User: The target is a DUF721 domain-containing protein from the Bacteroidota/Chlorobiota group: MAASRKPRSTSKPIGEALEGLIKDLGIEPKLREYEAVLRWEEAVGAHIAKIATAERIQNGVLGVRVTNGTWRYELTLRKKDLIAKLNSALGAEIVKDIRLY

The starting antibody Fv, with heavy (HC) and light (LC) chains each numbered sequentially, is: VH: QVQLVESGGGVVRPGRSLRLSCAASGFTFSDYLMNWVRQAPGKGLEWVAYIINDDDDKYYRDSVKGRFTISRDDSKNTLYLQMNSLRTEDTAVYYCARTLTRYDWDTGKIYSDTVWGLGTTVTVSS VL: DIVMTQSPLSLSVTPGEPASISCRSSQSLEDSAGDNMLDWYLQKPGHSPQLLIYLASNRASGVPDRFSGSGSGTEYTLKISRVEAEDVGVYYCMQSLDDKYTFGQGTKLEIK

Predicted complex (target, then binder):
């Protein structure tokens, strides 16, 4: 299975129309938040994504479940870098904090 | 030079309390996961507790849960173990240990290291 | 709790000969990323323990290459290709898969 990266062959006319509709309906901010969950693996890499799962985001706070205390502490130390990577991929300051549990 | 020095051990009767301290130097204390590990006379190693932060990231072996409290004061570079309701089976040398696990984002490789103190002796006897 | 069982519990080796120590866990130590969360420690007489091998097969800094670790799942092995006098002590495996770390009973290595 390829990583969660999308194929680059999507049709441009349909994608452009949908993007316009999303913006016109004013639902883009919530879609941008959900994109942070979807792009988690891209930001942290395949290895870390297997031990740390982004589950939800609410009010800019991304919830990430980590099953090992050693990795929970390592990711806590890198939280600022992770936020920067995610927001760079999103093109906006969407993620304000990461909560590791 | 990295150094961990335990203190506060002693001889006490069952049911009493002791507080162990581990003074850390030579590294940025707040960056590390800290452990207590014990070794009864002539016996093997037994993990007791570890702490990530002082809020709610504390983990204990079942036999000490509710009796022992691990804590840390990052401003003083000190790890603590409060031991209440001591039993004879708690008799051991107590070590503090510093754990590091590092993930290299560029290579995907993992590096681990652990540094141990010299230990402090706790004896619980009638 | 994850139970760690070492074999043998005592080993007597002629200098220059190989040694092998086994560690079995009551459940797989493989995490969801495929890392085997098993470490090996050596406690030399009169000293604090020291890390030898982490994540089943990686030598810690400063550990001679005559030490090697292998295994996966529930079975792990520490090998010393040629035992030296300085290798005497008690060897422990430890799992760090869950939040309640556990050690094996220890294997005492002595020189004949």
């Amino acid at each position: 299975m390829a990583a969660s990266r999308k194929p680059r062959s999507t049709s441009k006319p349909i994608g452009e129309a949908l993007e316009g509709l999303i913006k016109d309906l004013g639902i883009e901010p919530k879609l941008r938040e959900y994109e942070a969950v979807l792009r988690w693996e891209e930001a942290v890499g395949a290895h870390i994504a297997k031990i740390a799962t982004a589950e939800r985001i609410q009010n800019g706070v991304l919830g990430v479940r980590v099953t090992n205390g050693t990795w929970r502490y390592e990711l806590t130390l890198r939280k600022k870098d992770l936020i920067a990577k995610l927001n760079s991929a999103l093109g906006a300051e969407i993620v304000k904090d990461i909560r590791l549990y | 030079q990295v150094q961990l020095v335990e203190s506060g051990g002693g001889v006490v009767r069952p049911g009493r309390s002791l507080r162990l301290s581990c003074a850390a130097s030579g590294f940025t204390f707040s960056d590390y996961l800290m452990n207590w590990v014990r070794q009864a006379p002539g016996k093997g190693l037994e993990w007791v507790a570890y702490i990530i932060n002082d809020d709610d990231d504390k983990y204990y072996r079942d036999s000490v849960k509710g009796r022992f409290t691990i804590s840390r004061d990052d401003s003083k570079n000190t790890l603590y173990l409060q031991m209440n309701s001591l039993r004879t089976e708690d008799t051991a040398v107590y070590y503090c240990a510093r754990t590091l696990t590092r993930y290299d984002w560029d290579t995907g490789k993992i590096y681990s290291d652990t540094v141990w103190g010299l230990g402090t002796t706790v004896t619980v006897s009638s | 709790d994850i139970v760690m069982t070492q074999s043998p519990l005592s080993l007597s080796v002629t200098p220059g000969e190989p040694a092998s120590i086994s560690c079995r866990s009551s459940q797989s130590l493989e995490d969801s990323a495929g890392d085997n969360m098993l470490d090996w420690y050596l406690q030399k007489p009169g000293h604090s323990p020291q890390l030898l091998i982490y994540l089943a097969s990686n030598r810690a800094s400063g550990v001679p290459d005559r030490f090697s670790g292998s295994g996966s799942g529930t079975e792990y092995t520490l090998k010393i290709s040629r035992v030296e006098a300085e290798d005497v002590g008690v060897y422990y495996c430890m799992q760090s898969l869950d939040d309640k770390y556990t050690f094996g009973q220890g294997t005492k290595l002595e020189i004949k």

All structures, and all judgments that a mutation strengthens, weakens or preserves binding, are computed rather than measured.

Should the HC D31L/LC A33L variant bind worse than the starting design, our first reference?

Advisor: Yes, it is predicted to bind worse. Leucine replaces an acid in CDR-H1 and a small alanine in CDR-L1, adding hydrophobic bulk to both loops. Neither design can be placed reliably on the target, so no contacts explain the drop.

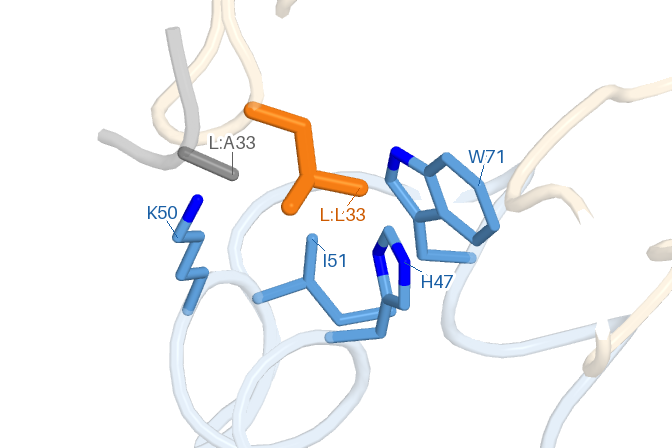
LC A33L is shown with target H47, K50, I51 and W71, with the old side chain gray, the new one orange and target residues blue. Throughout, dashed lines are the polar contacts of just the one model drawn; some don't hold up in repeat predictions, and the text doesn't count them.

User: Evaluate HC L33D/Y50P: better binder, worse binder, or equivalent?

Advisor: A worse binder, by prediction. CDR-H1 trades a hydrophobic side chain for a charge, and CDR-H2 trades an aromatic ring for proline. Either could remove packing surface, though the binding mode remains uncertain.

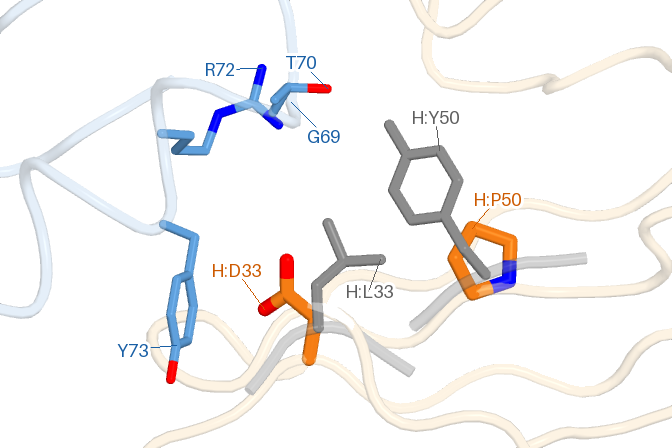
HC L33D/Y50P is shown with target G69, T70, R72 and Y73.

User: Does HC W105Q/LC A33D bind more tightly than the reference?

Advisor: No; computed binding is weaker. CDR-H3 loses a large aromatic side chain and CDR-L1 gains an acid. Both new residues are harder to bury, but without a dependable pose that is only a possible cause.

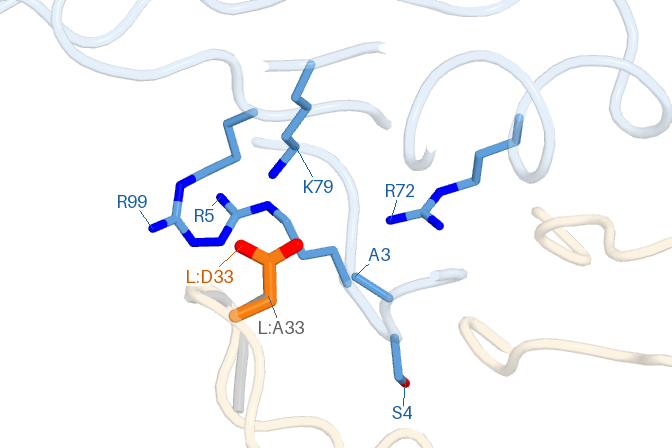
LC A33D is shown with target A3, S4, R5, R72, K79 and R99, with the old binder laid onto the new pose.

User: What's the verdict on HC D31L/L33D?

Advisor: Unfavourable, with weaker predicted binding. An acid and a leucine exchange places in CDR-H1. Composition is unchanged, suggesting that their placement matters, although no trustworthy contacts show how.

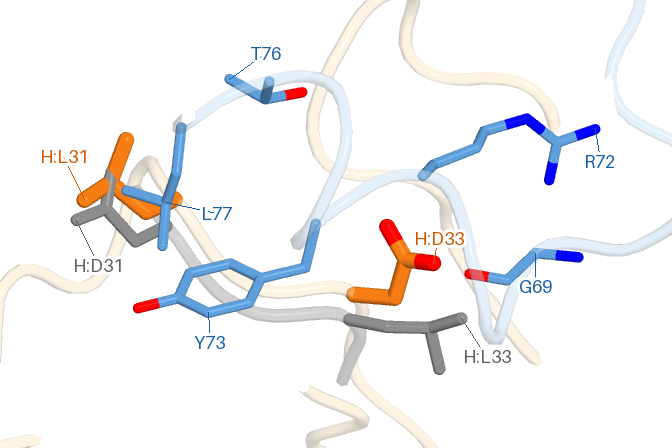
HC D31L/L33D is shown with target G69, R72, Y73, T76 and L77, with the old binder superimposed on the new pose.

User: True or false: HC L33M/I52Y would boost affinity for the target.

Advisor: False; modelled affinity goes down. Methionine makes the CDR-H1 side chain more flexible, and tyrosine enlarges the one in CDR-H2. The pose is still unresolved, and the two effects cannot be separated.

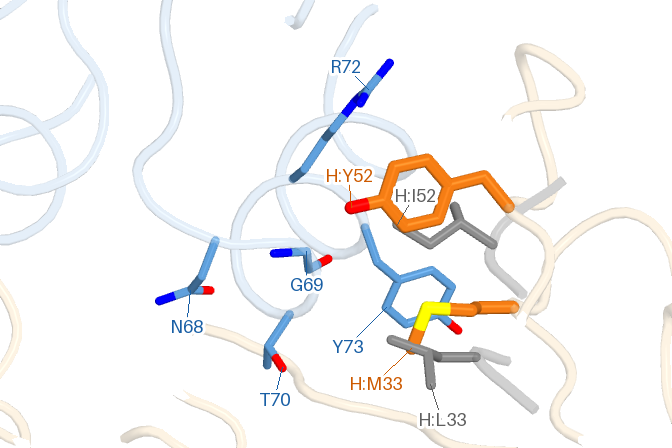
HC L33M/I52Y is shown with target N68, G69, T70, R72 and Y73.

User: HC R102Y/LC A33L: keep or toss, binding-wise?

Advisor: Toss; binding is expected to worsen. CDR-H3 swaps a positive charge for an aromatic ring, again with no settled pose. Both variants carrying LC A33L fare worse, but each includes another mutation.

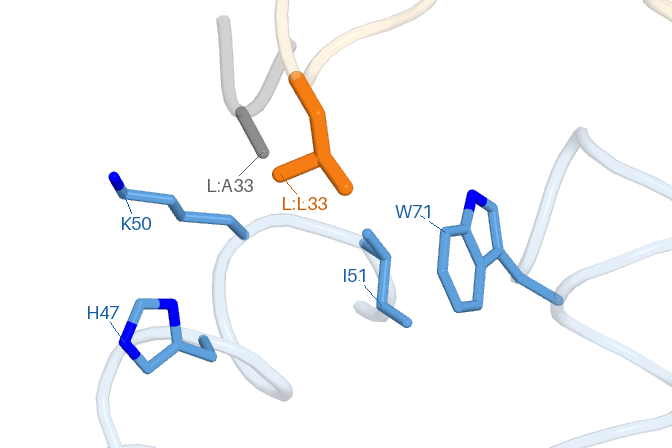
LC A33L is shown with target H47, K50, I51 and W71.

User: Should HC Y32D/R102S bind worse than the reference?

Advisor: Yes, the prediction is worse. Two large side chains in CDR-H1 and CDR-H3 shrink, and the binder becomes more negative. The placement is too uncertain to say whether size or charge matters.

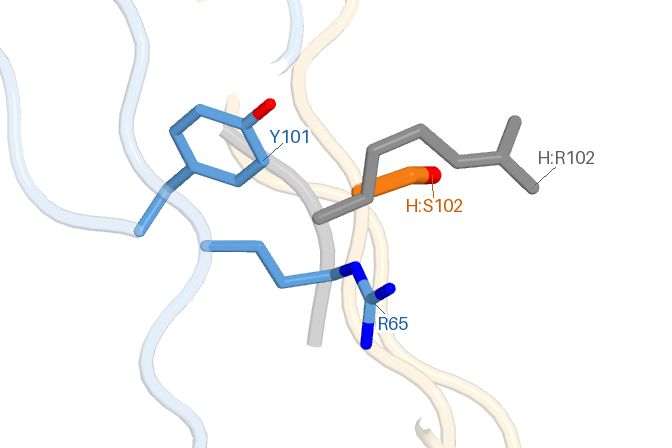
HC R102S is shown with target R65 and Y101, with the old binder laid onto the new pose.

User: Evaluate HC D31K/Y32H: better, worse, or equivalent?

Advisor: Equivalent, as computed. Unlike the reference, this variant has a defined pose: HC K31 and H32 each form a backbone hydrogen bond with target Y73, and HC K31 rests against target L77. These CDR-H1 contacts bring no clear gain, so the starting design remains the reference.

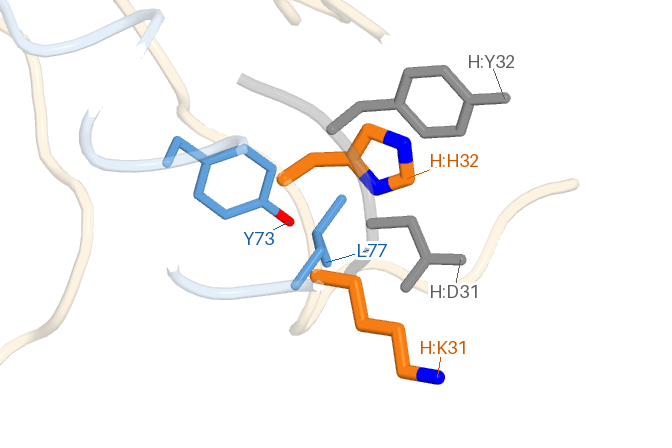
HC D31K/Y32H is shown with target Y73 and L77.

User: Does LC A33D alone bind more tightly than the reference?

Advisor: No; predicted binding is weaker. There are no reliable contacts to compare, but this variant isolates the mutation, suggesting that this CDR-L1 position suits a small nonpolar side chain better than an acid.

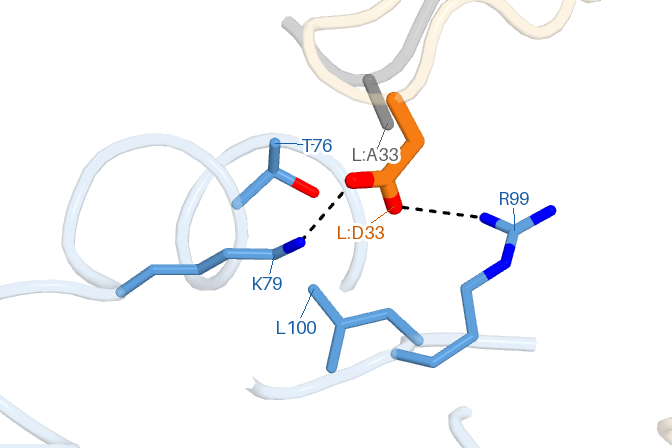
LC A33D is shown with target T76, K79, R99 and L100, with the old binder superimposed on the new pose.

User: What's the verdict on HC I52L/L100R?

Advisor: Favourable: predicted binding improves greatly, and this becomes the reference. A defined pose replaces the uncertain one. In CDR-H2, HC L52 packs against target Y73. In CDR-H3, HC R100 forms a salt bridge with target E74 and lies against target L77.

Arginine plausibly suits this helix because its long stem offers nonpolar surface, as leucine does, while its tip pairs with the acid. At HC 52, moving the side chain's branch point may improve the fit against the tyrosine ring. The mutations arrive together, so neither earns sole credit.

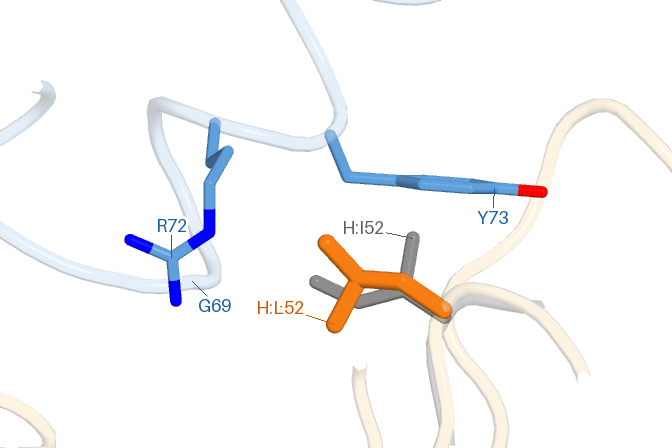
HC I52L is shown with target G69, R72 and Y73.

User: True or false: HC D31K/LC A33D would boost affinity.

Advisor: False; computed affinity falls sharply, and the pose becomes uncertain again. In the reference, HC D31 only grazes target Y73 and L77, whereas LC A33 sits against target H47 and K50. Aspartate may fit poorly in that spot despite the nearby lysine. This agrees with the result for LC A33D alone, though HC D31K may contribute.

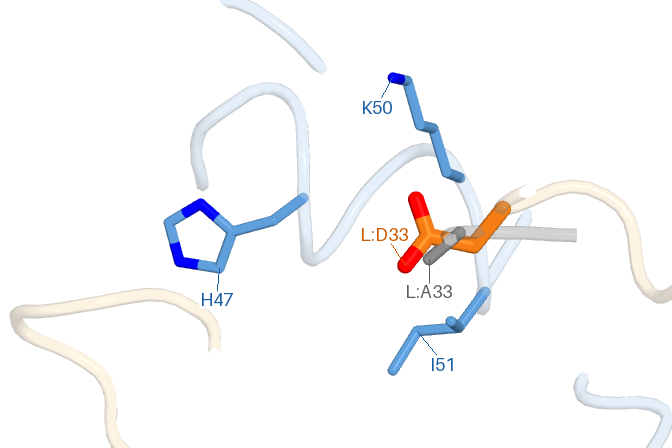
LC A33D is shown with target H47, K50 and I51.

User: HC S30Y/LC K100P: keep or toss?

Advisor: Keep; modelled binding improves, making this the reference. HC 30 in CDR-H1 merely brushes target L77 as either serine or tyrosine, and LC 100 in CDR-L3 has no consistent target contact before or after.

The contacts change elsewhere. HC Y50 gains packing with target Y73, and HC L52 with target L77. LC D99 gives up a salt bridge with target R72 and gains a hydrogen bond to target Y73. Proline might reposition its neighbour by constraining the loop, but this variant cannot separate the two mutations.

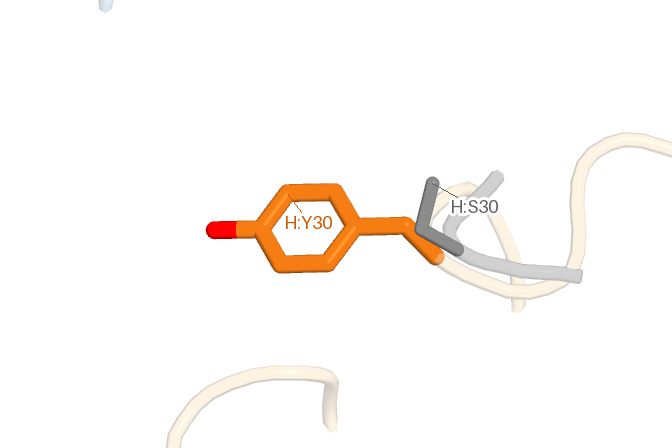
HC S30Y is shown with the old binder laid onto the new pose and no target residue near enough to draw.

User: Should HC Y30S bind worse than the reference?

Advisor: No, it is predicted to bind better, and it becomes the reference. Both side chains only skim target L77, so contacts do not explain the gain. With serine restored, LC K100P is the only difference from the HC I52L/L100R design. The improvement over that design therefore belongs to the proline mutation, presumably through loop shape or removal of the lysine's charge.

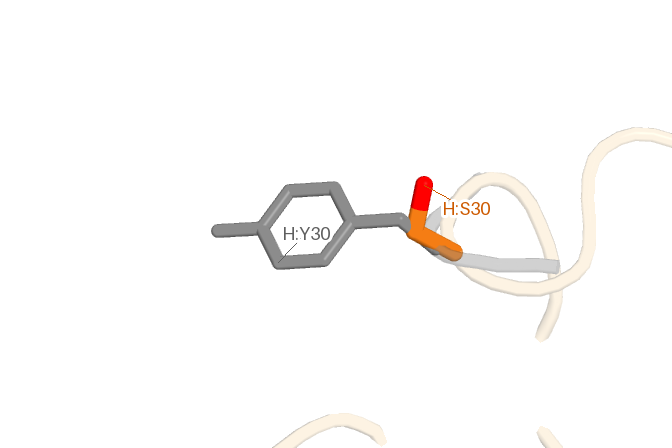
HC Y30S is shown with no target residue near enough to draw.

User: Evaluate HC S30A/LC L97F: better, worse, or equivalent?

Advisor: Equivalent in the predictions, so the reference stays. HC A30, like serine, hardly reaches target L77. In CDR-L3, LC L97 packs against target N68, while phenylalanine makes only glancing contact with target N68 and G69. The larger ring apparently finds nothing extra to cover.

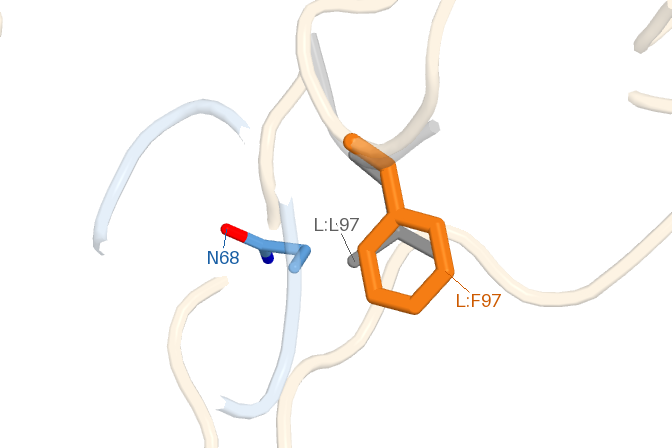
LC L97F is shown with target N68.

User: Does HC R100G/LC L97S bind more tightly than the reference?

Advisor: No; binding is expected to be weaker. Glycine loses the salt bridge with target E74 and the packing on target L77, though it also removes a positive charge near target R78. HC R102 steps in to pair with target E74, but it too lies close to target R78. LC S97 replaces packing on target N68 with a backbone hydrogen bond.

Elsewhere, HC L33 loses contact with target Y73, HC T101 with target T70, and HC D57 loses its salt bridge with target R72. This suggests that HC R100 helps seat the wider interface, although LC L97S may share the blame.

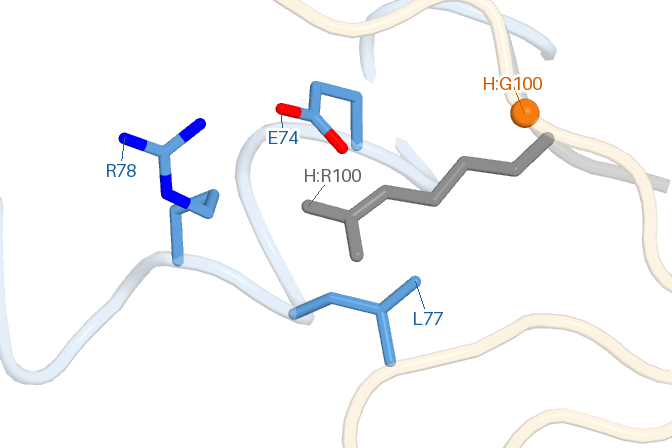
HC R100G is shown with target E74, L77 and R78.

User: Which design is best overall?

Advisor: The design carrying HC I52L/L100R and LC K100P is predicted to bind far better than the start, with moderate confidence in its interface: VH: QVQLVESGGGVVRPGRSLRLSCAASGFTFSDYLMNWVRQAPGKGLEWVAYILNDDDDKYYRDSVKGRFTISRDDSKNTLYLQMNSLRTEDTAVYYCARTRTRYDWDTGKIYSDTVWGLGTTVTVSS VL: DIVMTQSPLSLSVTPGEPASISCRSSQSLEDSAGDNMLDWYLQKPGHSPQLLIYLASNRASGVPDRFSGSGSGTEYTLKISRVEAEDVGVYYCMQSLDDPYTFGQGTKLEIK

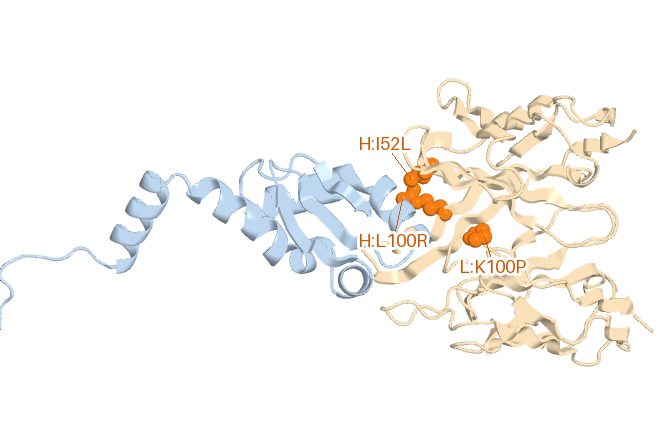
The whole final complex is shown with the target pale blue, the binder pale orange and side chains that differ from the start as orange spheres.

User: What does this target want from a binder?

Advisor: The predictions favour hydrophobic packing around target Y73, supplied by HC L33, Y50 and L52, flanked by complementary charges: a long basic side chain at HC 100 for target E74 and an acid at HC 57 for target R72. In CDR-H3, the large HC Y103, W105 and I110 together cover target H47, I48, W71, R78 and L82.

The light chain adds polar partners, with hydrogen bonds from LC D31 to target W71, LC D35 to target H47, LC D99 to target Y73 and LC Y101 to target T70. Most of these roles rest on modelled contacts rather than isolated mutations.

The predictions also favour a small alanine at LC 33 against target H47 and K50, and proline at LC 100, which seems to act indirectly. They disfavour aspartate at LC 33 and tyrosine at HC 30 and, on the less certain evidence of paired mutations, stripping away the side chains of HC R100 or W105.